# A minibinder for a YkgJ family cysteine cluster protein

The target is a YkgJ family cysteine cluster protein from *Sphingomonas rhizophila*.

Target sequence: MARDGSDLCLNCGLCCRGVLHGHGVVRDDEVGRLRERGLDVFESNGRVSFGLPCPRLGADLACEVYADRPDACARYRCGMLDEYLDGVIDLEQSAARLAEVERLLANVRAVTDSAMTIAGVRQRWRRGLADYLSGDPATAAEEQAAFLHITALCRYLDRYILSPLEQSIMRDLDHSLEPTPDPS

Starting binder sequence: MSQADRIIKVVEKRADVFEDRAPKKFKKLKKKIKKYRKSKKKKSKKAKKDKKKVIHQIVELIDEARNNQ

This is the structural model for those sequences.
């Protein structure tokens, strides 16, 4: 029996909730249709996009406009879905990954404003990472704790949830952050 | 070699990905890397500031590329 992505994705919601990305790409020929269906279509960085969290995600984690989904939603395969479809993991293993993401999200929310969007979490992480790499680490203990929790969430997503291409890029960057042997 | 130099090399190694997913930000990054390398070679007081600008642009580039799946 062939596996269907809906077995996993209809009970996940991470993409639609804006956990993985802050927006999705919109083709020019989709703009009118997606606006009519109630998506938050906007222009960003010379591209037309729709906003996440998506207003059309139902309370039961089912997309209310599934038949008319943006092409980006229909084509995106996160690493968890990819591994499920390839038989590398089963639904129980995928549920375990989702549970870990939920735990990490809770840790982030305990140390950040509960109204913070994923875009806000990423902006905080981006600033913290750039400050660290520039030699200007966070100075307050509260900021350090928030940074550590946000980093843990982002690294888990980078390793276990994002698409294979995204995971590959992050692996290369992680290797570049390892100390080199003393060059003398 | 500093962490910044190592990170720059990783980003340059993946140029095809960043050119595809975030061409405007990658173009800006290339300009900032060039300026940083020039000020670093001169041992200019600007080198630290230029390094900081490069690192911040790299972080923004990666975030945009991840969003433009």

All structures and effects on binding described here are computed estimates, untested by experiment.

## The binder's first and third helices

The first variant changes aspartate 63 to glutamate in the binder's third helix. The starting design, for now the running best, has no reliable placement on the target, so its residues have no assignable contacts. The replacement seems inconsequential for predicted binding and is not kept. Glu63 lies against the target's Arg126, but lengthening the acid brings no evident benefit.

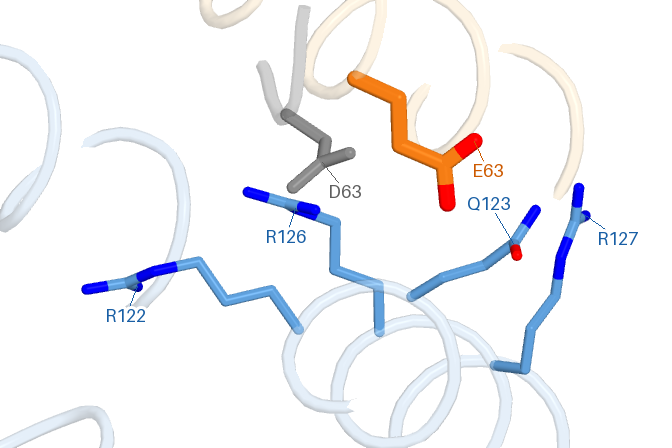
Aspartate 63 to glutamate near the target's Arg122, Gln123, Arg126 and Arg127, with the old side chain gray, the new one orange and target residues blue. In every panel, a dashed line is a polar contact in that particular model; some don't hold up in repeat predictions, and the text doesn't count them.

The next variant changes isoleucine 7 to leucine and valine 17 to glutamate, both first-helix positions without known partners. Together they have a neutral influence on modeled binding, and neither is retained. Leu7 meets the target's Leu173 and Glu17 its Leu165. The first pairing is hydrophobic, while the second sets a charge beside a nonpolar group, so their effects may cancel.

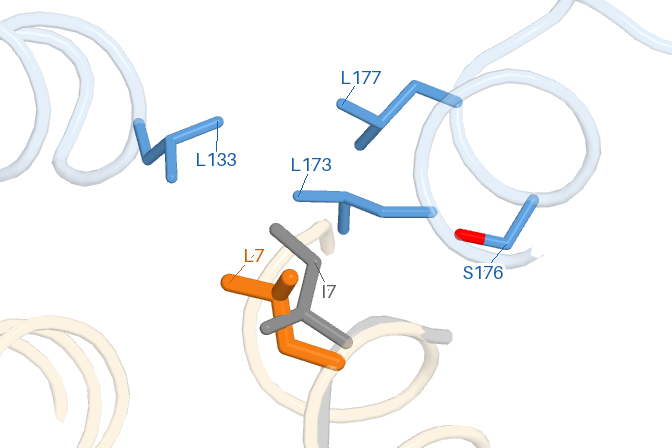
Isoleucine 7 to leucine, with the target's Leu133, Leu173, Ser176 and Leu177.

Arginine 6 to tyrosine, in the first helix, is paired with glutamate 64 to tyrosine, in the third, again with no prior contacts to go on. We would expect this variant to bind more weakly than the running best. Its placement is unresolved, leaving the cost of trading these charges for rings unexplained.

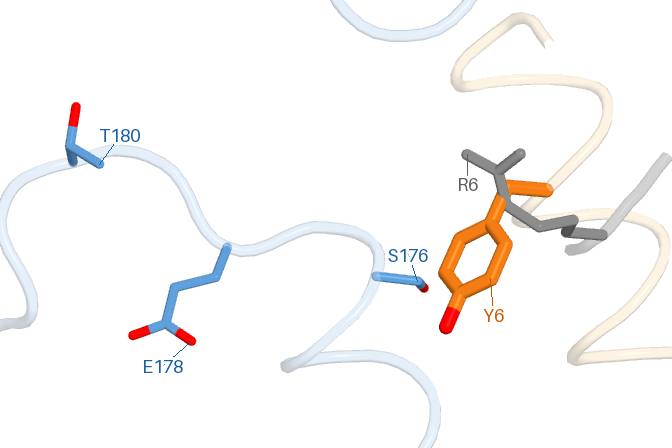
Arginine 6 to tyrosine, with the target's Ser176, Glu178 and Thr180.

Lysine 52 to alanine shortens a third-helix residue with no established partner. Introducing it decreases predicted affinity. The lost positive charge may matter, but the model offers no dependable pose in which to check.

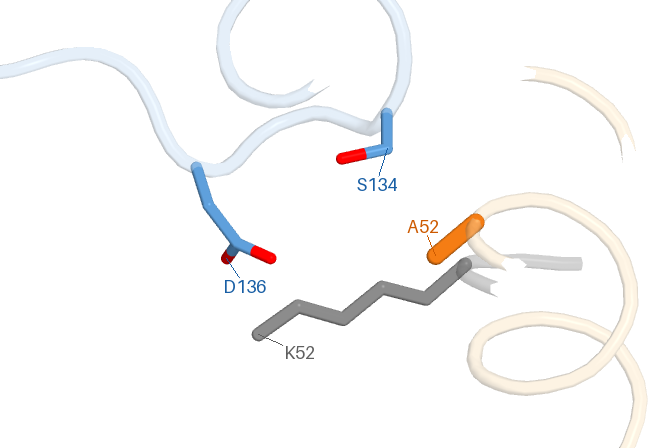
Lysine 52 to alanine, with the target's Ser134 and Asp136.

Lysine 52 to glutamate and aspartate 63 to lysine reverse two charges on the same unplaced helix. In silico, affinity declines relative to the running best. No trustworthy contacts emerge, although both variants lacking Lys52 have now fared worse, consistent with a useful positive charge there.

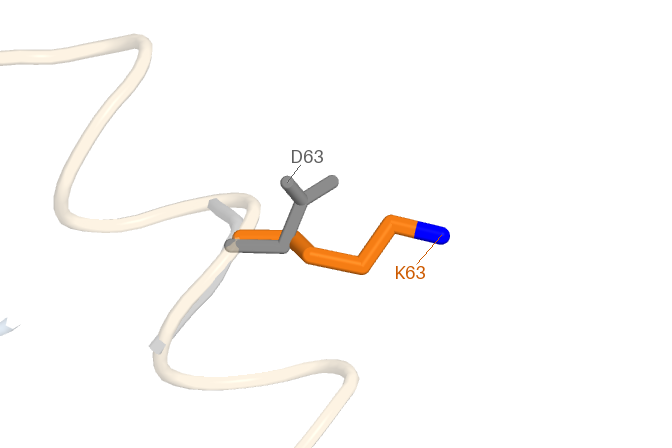
Aspartate 63 to lysine, with the old binder laid onto the new pose and no target residue close enough to draw.

Histidine 56 to phenylalanine comes with aspartate 63 to asparagine, at third-helix positions whose partners are still undefined. Predicted binding strength seems lower than for the running best. One replacement removes a ring's hydrogen-bonding groups and the other a charge, but with the pose uncertain, neither can be singled out.

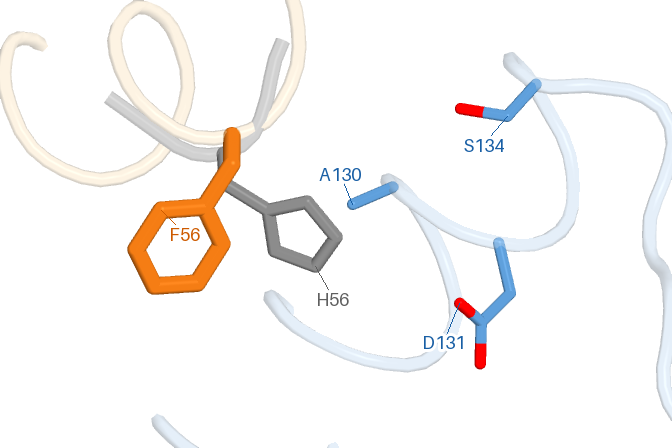
Histidine 56 to phenylalanine, with the target's Ala130, Asp131 and Ser134.

Phenylalanine 18 to methionine puts a flexible chain in place of a first-helix ring with no assigned contacts. The model suggests that this is inconsequential for binding. The binder still finds no definite position, and the replacement is left behind.

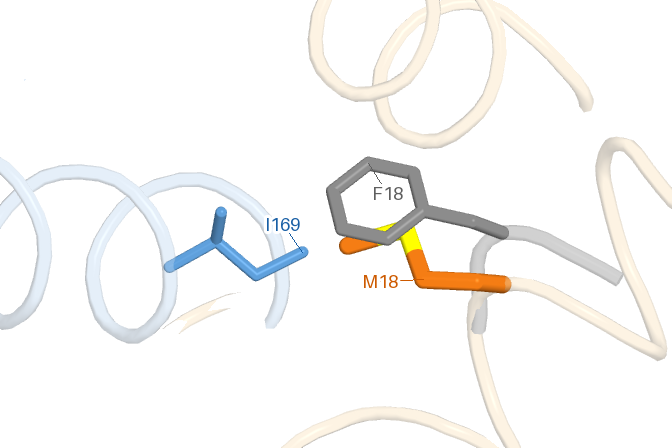
Phenylalanine 18 to methionine, with the target's Ile169.

Glutamate 64 to aspartate shortens a third-helix acid, likewise without a known partner. Its predicted influence on binding is neutral. Asp64 makes no persistent contact with the target, which may explain the indifference, and Glu64 stays.

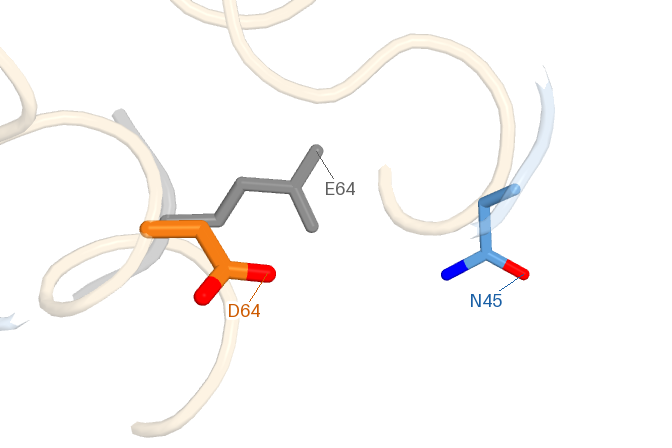
Glutamate 64 to aspartate, with the target's Asn45.

Valine 17 to glutamate now appears alone, in the same unplaced first helix. We would expect weaker binding than the running best's. The pose is too uncertain to show why. Since the earlier pairing was neutral, Leu7 may have offset a cost of Glu17. The starting design remains the running best.

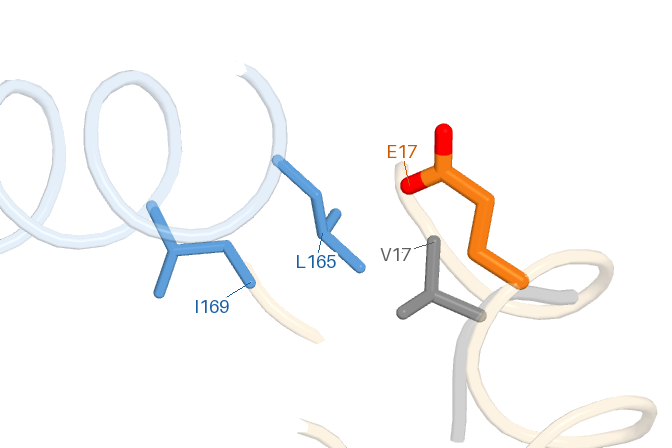
Valine 17 to glutamate, with the target's Leu165 and Ile169.

## The middle of the binder's third helix

Valine 59 to phenylalanine enlarges a hydrophobic side chain that has no defined contacts so far. Introducing it greatly increases predicted affinity, and this variant becomes the running best. Phe59 rests against Arg126, Leu129, Ala130 and Leu133 of the target. These neighbors share one face of a helix and offer a largely nonpolar surface, counting the hydrocarbon stem of the arginine. A broad ring probably covers enough of that surface to anchor the binder.

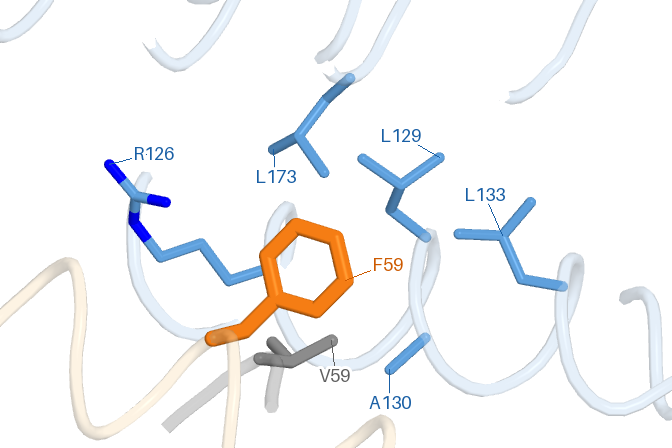
Valine 59 to phenylalanine, with the target's Arg126, Leu129, Ala130, Leu133 and Leu173.

The next variant combines phenylalanine 59 to valine with arginine 14 to lysine. Phe59 holds the patch just described, while Arg14, in the first helix, touches the target's Ile169 and forms a salt bridge with its Asp172. Computed affinity declines, so the running best stands.

Lys14 preserves the bridge and adds a hydrogen bond to the backbone of the target's Ser168. Val59, however, no longer reaches the target's Leu133. The binder also loses the links from Ile55 to the target's Ala130, His56 to its Asp131 and Lys13 to its Asp172, despite a new salt bridge from Glu60 to its Arg126. Given the preceding variant, the missing ring is the likelier cause, though lysine may contribute.

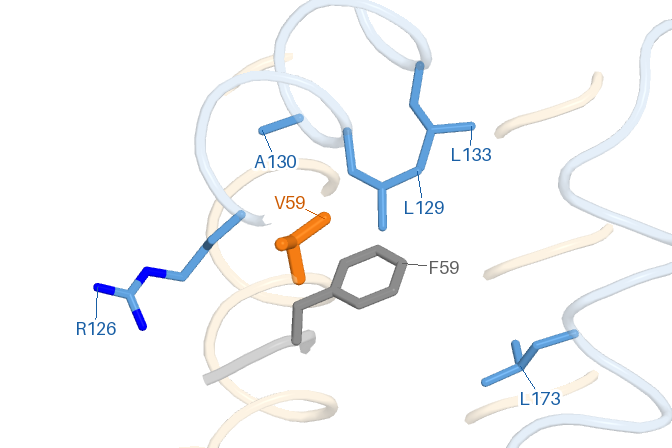
Phenylalanine 59 to valine, with the target's Arg126, Leu129, Ala130, Leu133 and Leu173.

## The middle of the binder's first helix

Arginine 14 to tyrosine replaces the side chain that touches the target's Ile169 and pairs with its Asp172. Predicted binding strength is far higher than for the running best, and Tyr14 is carried forward with Phe59.

The tyrosine spreads across the target's Leu165, Ile169 and Asp172, and hydrogen-bonds to its Asp172 and to both the side chain and backbone of its Ser168. The binder's Ile7 also gains contact with the target's Leu173 and Leu177, while Ile62 and Asn67 each lose a partner. Tyrosine probably suits this mixed surface because its ring covers nonpolar atoms while its hydroxyl serves the polar ones, more than repaying the lost salt bridge.

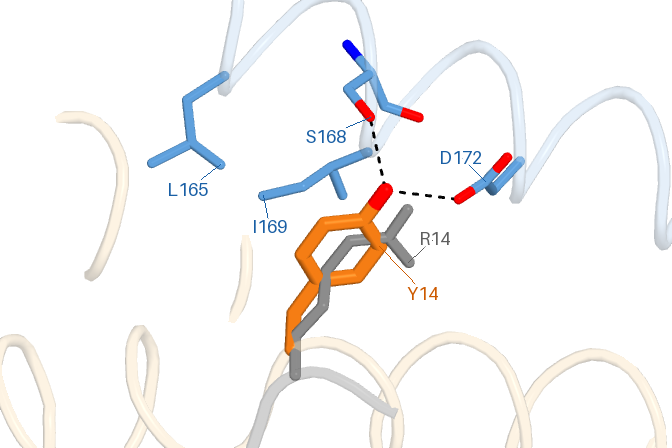
Arginine 14 to tyrosine, with the target's Leu165, Ser168, Ile169 and Asp172.

## The binder's C-terminal loop and second helix

Asparagine 67 to serine and asparagine 68 to leucine alter the binder's terminal loop. Asn67 touches the target's His23 and hydrogen-bonds to the backbone of its Gly22, while Asn68 lies against its Val25 and Arg47. The pair seems favorable to predicted binding, and both join the running best.

Ser67 keeps the contact with His23. Leu68 settles among the target's Cys15, His21, Phe50, Cys73 and Tyr76, and its backbone hydrogen-bonds to that of the target's His23 and Val25. The binder's Glu64 gains hydrogen bonds to the target's His23 and Asn45. Elsewhere, Ile7 leaves the target's Leu173 and Tyr14 loses its bond to the Ser168 side chain. Burying leucine among aromatic and sulfur-bearing residues is a plausible source of the gain, but this variant cannot separate the two replacements.

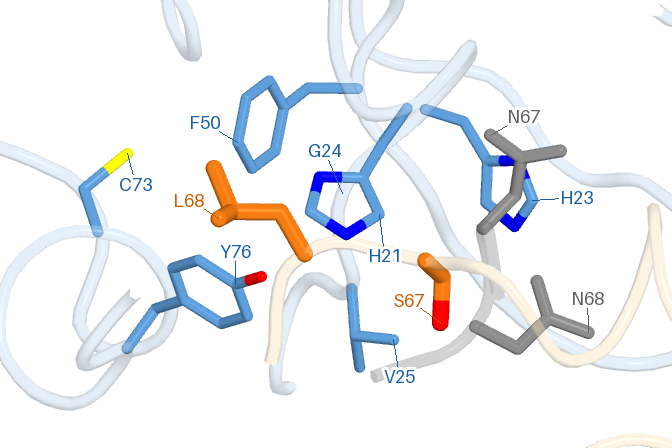
Asparagine 68 to leucine and asparagine 67 to serine, with the old binder laid onto the new pose and the target's His21, His23, Gly24, Val25, Phe50, Cys73 and Tyr76.

Leucine 68 to glycine removes the side chain occupying that pocket. The replacement disfavors binding in the model and is discarded. Gly68 only grazes the target's Ala72, the backbone pairing disappears, and the binder's Glu64 loses its hold on the target's His23 and Asn45. Ile7 and Tyr14 recover their lost contacts, apparently without compensating. The leucine probably both fills the pocket and steadies the loop.

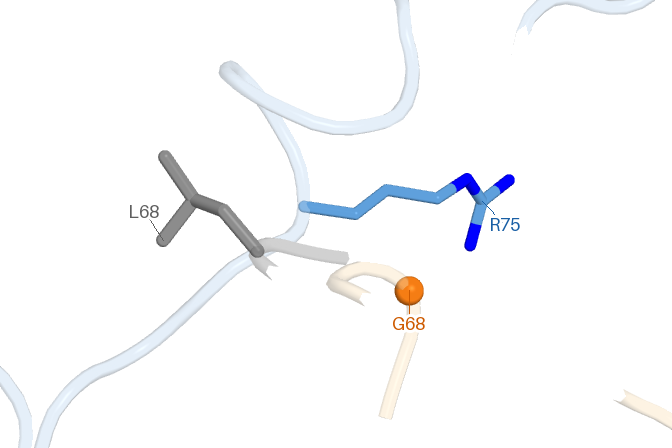
Leucine 68 to glycine, with the old binder laid onto the new pose and the target's Arg75.

Lysine 24 to arginine, in the second helix, accompanies serine 67 to threonine. Lys24 just brushes the target's Asn45 and Gly46, and Ser67 rests on its His23. We would expect binding on par with the running best's, so neither replacement is kept. Arg24 lies against Asn45 and Thr67 still meets His23. The binder's Leu68 adds the target's Leu52, while Glu64 loses its backbone bond to His23. Both replacements are conservative, and these small shifts seem to balance.

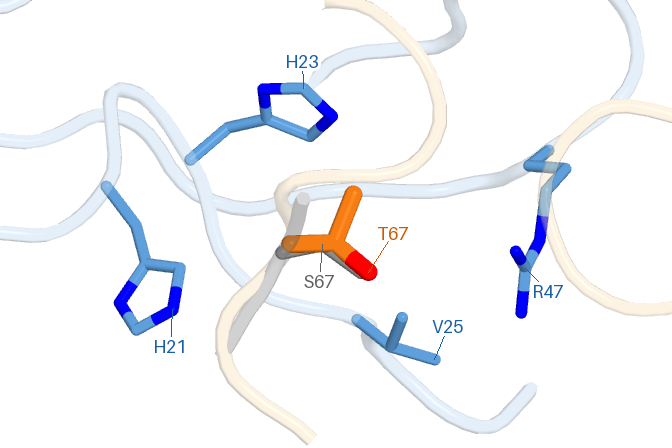
Serine 67 to threonine, with the target's His21, His23, Val25 and Arg47.

Leucine 68 to serine puts a small polar group in place of the residue that fills the pocket and pairs with the target's strand. Introducing it decreases predicted affinity, and Leu68 stays. Ser68 retains the backbone bond to the target's Val25 but loses the one to His23, along with all the pocket packing. Ile7 and Tyr14 again regain their contacts. Taken with glycine and asparagine, serine suggests that this position needs hydrophobic bulk, for which a backbone hydrogen bond is no substitute.

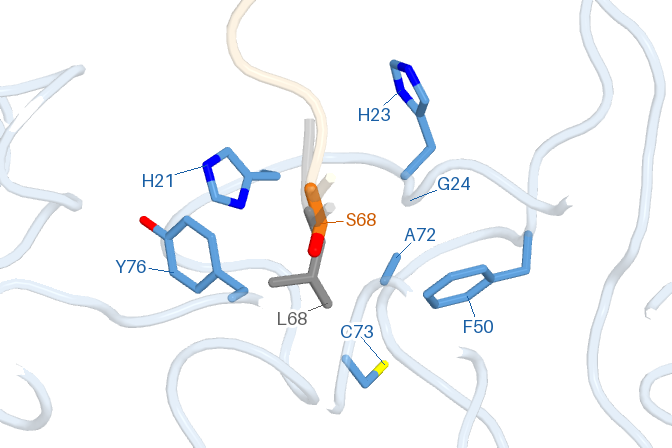
Leucine 68 to serine, with the target's His21, His23, Gly24, Phe50, Ala72, Cys73 and Tyr76.

## The binder's first and second helices

Tyrosine 14 to leucine is combined with lysine 24 to histidine. Tyr14 covers the target's Leu165, Ser168, Ile169 and Asp172, hydrogen-bonding to Asp172 and the Ser168 backbone, whereas Lys24 scarcely reaches the target's Asn45 and Gly46. In silico, affinity falls far below that of the running best.

His24 gains a hydrogen bond to the Asn45 backbone, but Leu14 makes only glancing contact with Ile169 and Asp172. The binder's Lys13 also parts from the target's Asp172, Val17 from its Leu165 and Phe59 from its Leu173. Leucine has neither tyrosine's reach nor its hydroxyl, making position 14 the likelier cause, although histidine's effect is not isolated.

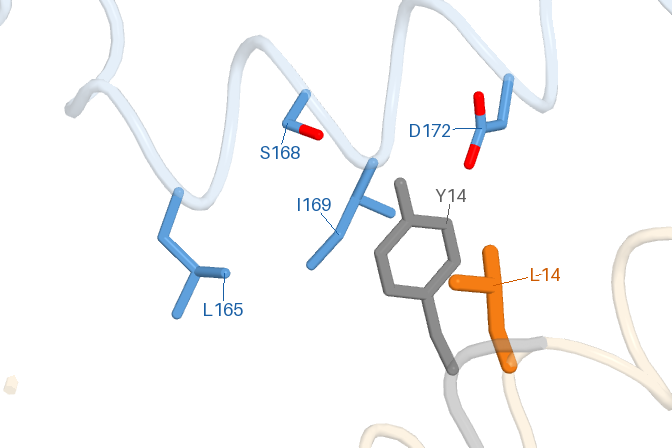
Tyrosine 14 to leucine, with the target's Leu165, Ser168, Ile169 and Asp172.

## The assembled interface

The best design overall carries valine 59 to phenylalanine, arginine 14 to tyrosine, asparagine 67 to serine and asparagine 68 to leucine. It is predicted to bind far better than the starting design, with a well-defined interface.

Final binder sequence: MSQADRIIKVVEKYADVFEDRAPKKFKKLKKKIKKYRKSKKKKSKKAKKDKKKVIHQIFELIDEARSLQ

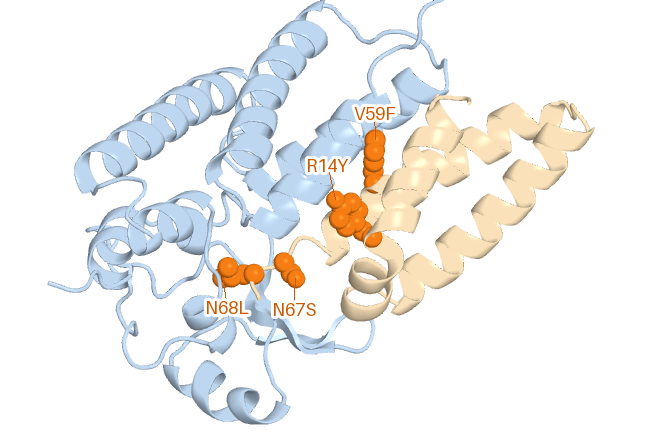
The whole final complex, with the target pale blue, the binder pale orange and the side chains that differ from the start as orange spheres.

## What the target wants from a binder

The predictions favor three anchors. Binder position 59 calls for a large hydrophobic ring, such as phenylalanine, against the target's Arg126, Leu129, Ala130, Leu133 and Leu173. Position 14 suits tyrosine, which combines packing on the target's Leu165 and Ile169 with hydrogen bonds to its Ser168 and Asp172. Position 68 suits leucine, seated in the pocket around the target's Phe50 and Tyr76, with its backbone paired to the target's strand.

Polar contacts surround these anchors in the final model. The binder's Lys13, Lys52 and Asp63 form salt bridges with the target's Asp172, Asp136 and Arg126, respectively, and His56 hydrogen-bonds to its Asp131. These pairings may explain why early variants that removed Lys52, His56 or the acid at 63 fared worse, though most carried two replacements. Positions 24 and 67 appear to tolerate conservative changes.

The predictions argue against valine at 59, glycine or serine at 68 and alanine at 52. More tentatively, they disfavor leucine at 14, reversed charges at 52 and 63, and an acid at 17, where the binder's valine rests on the target's Leu165.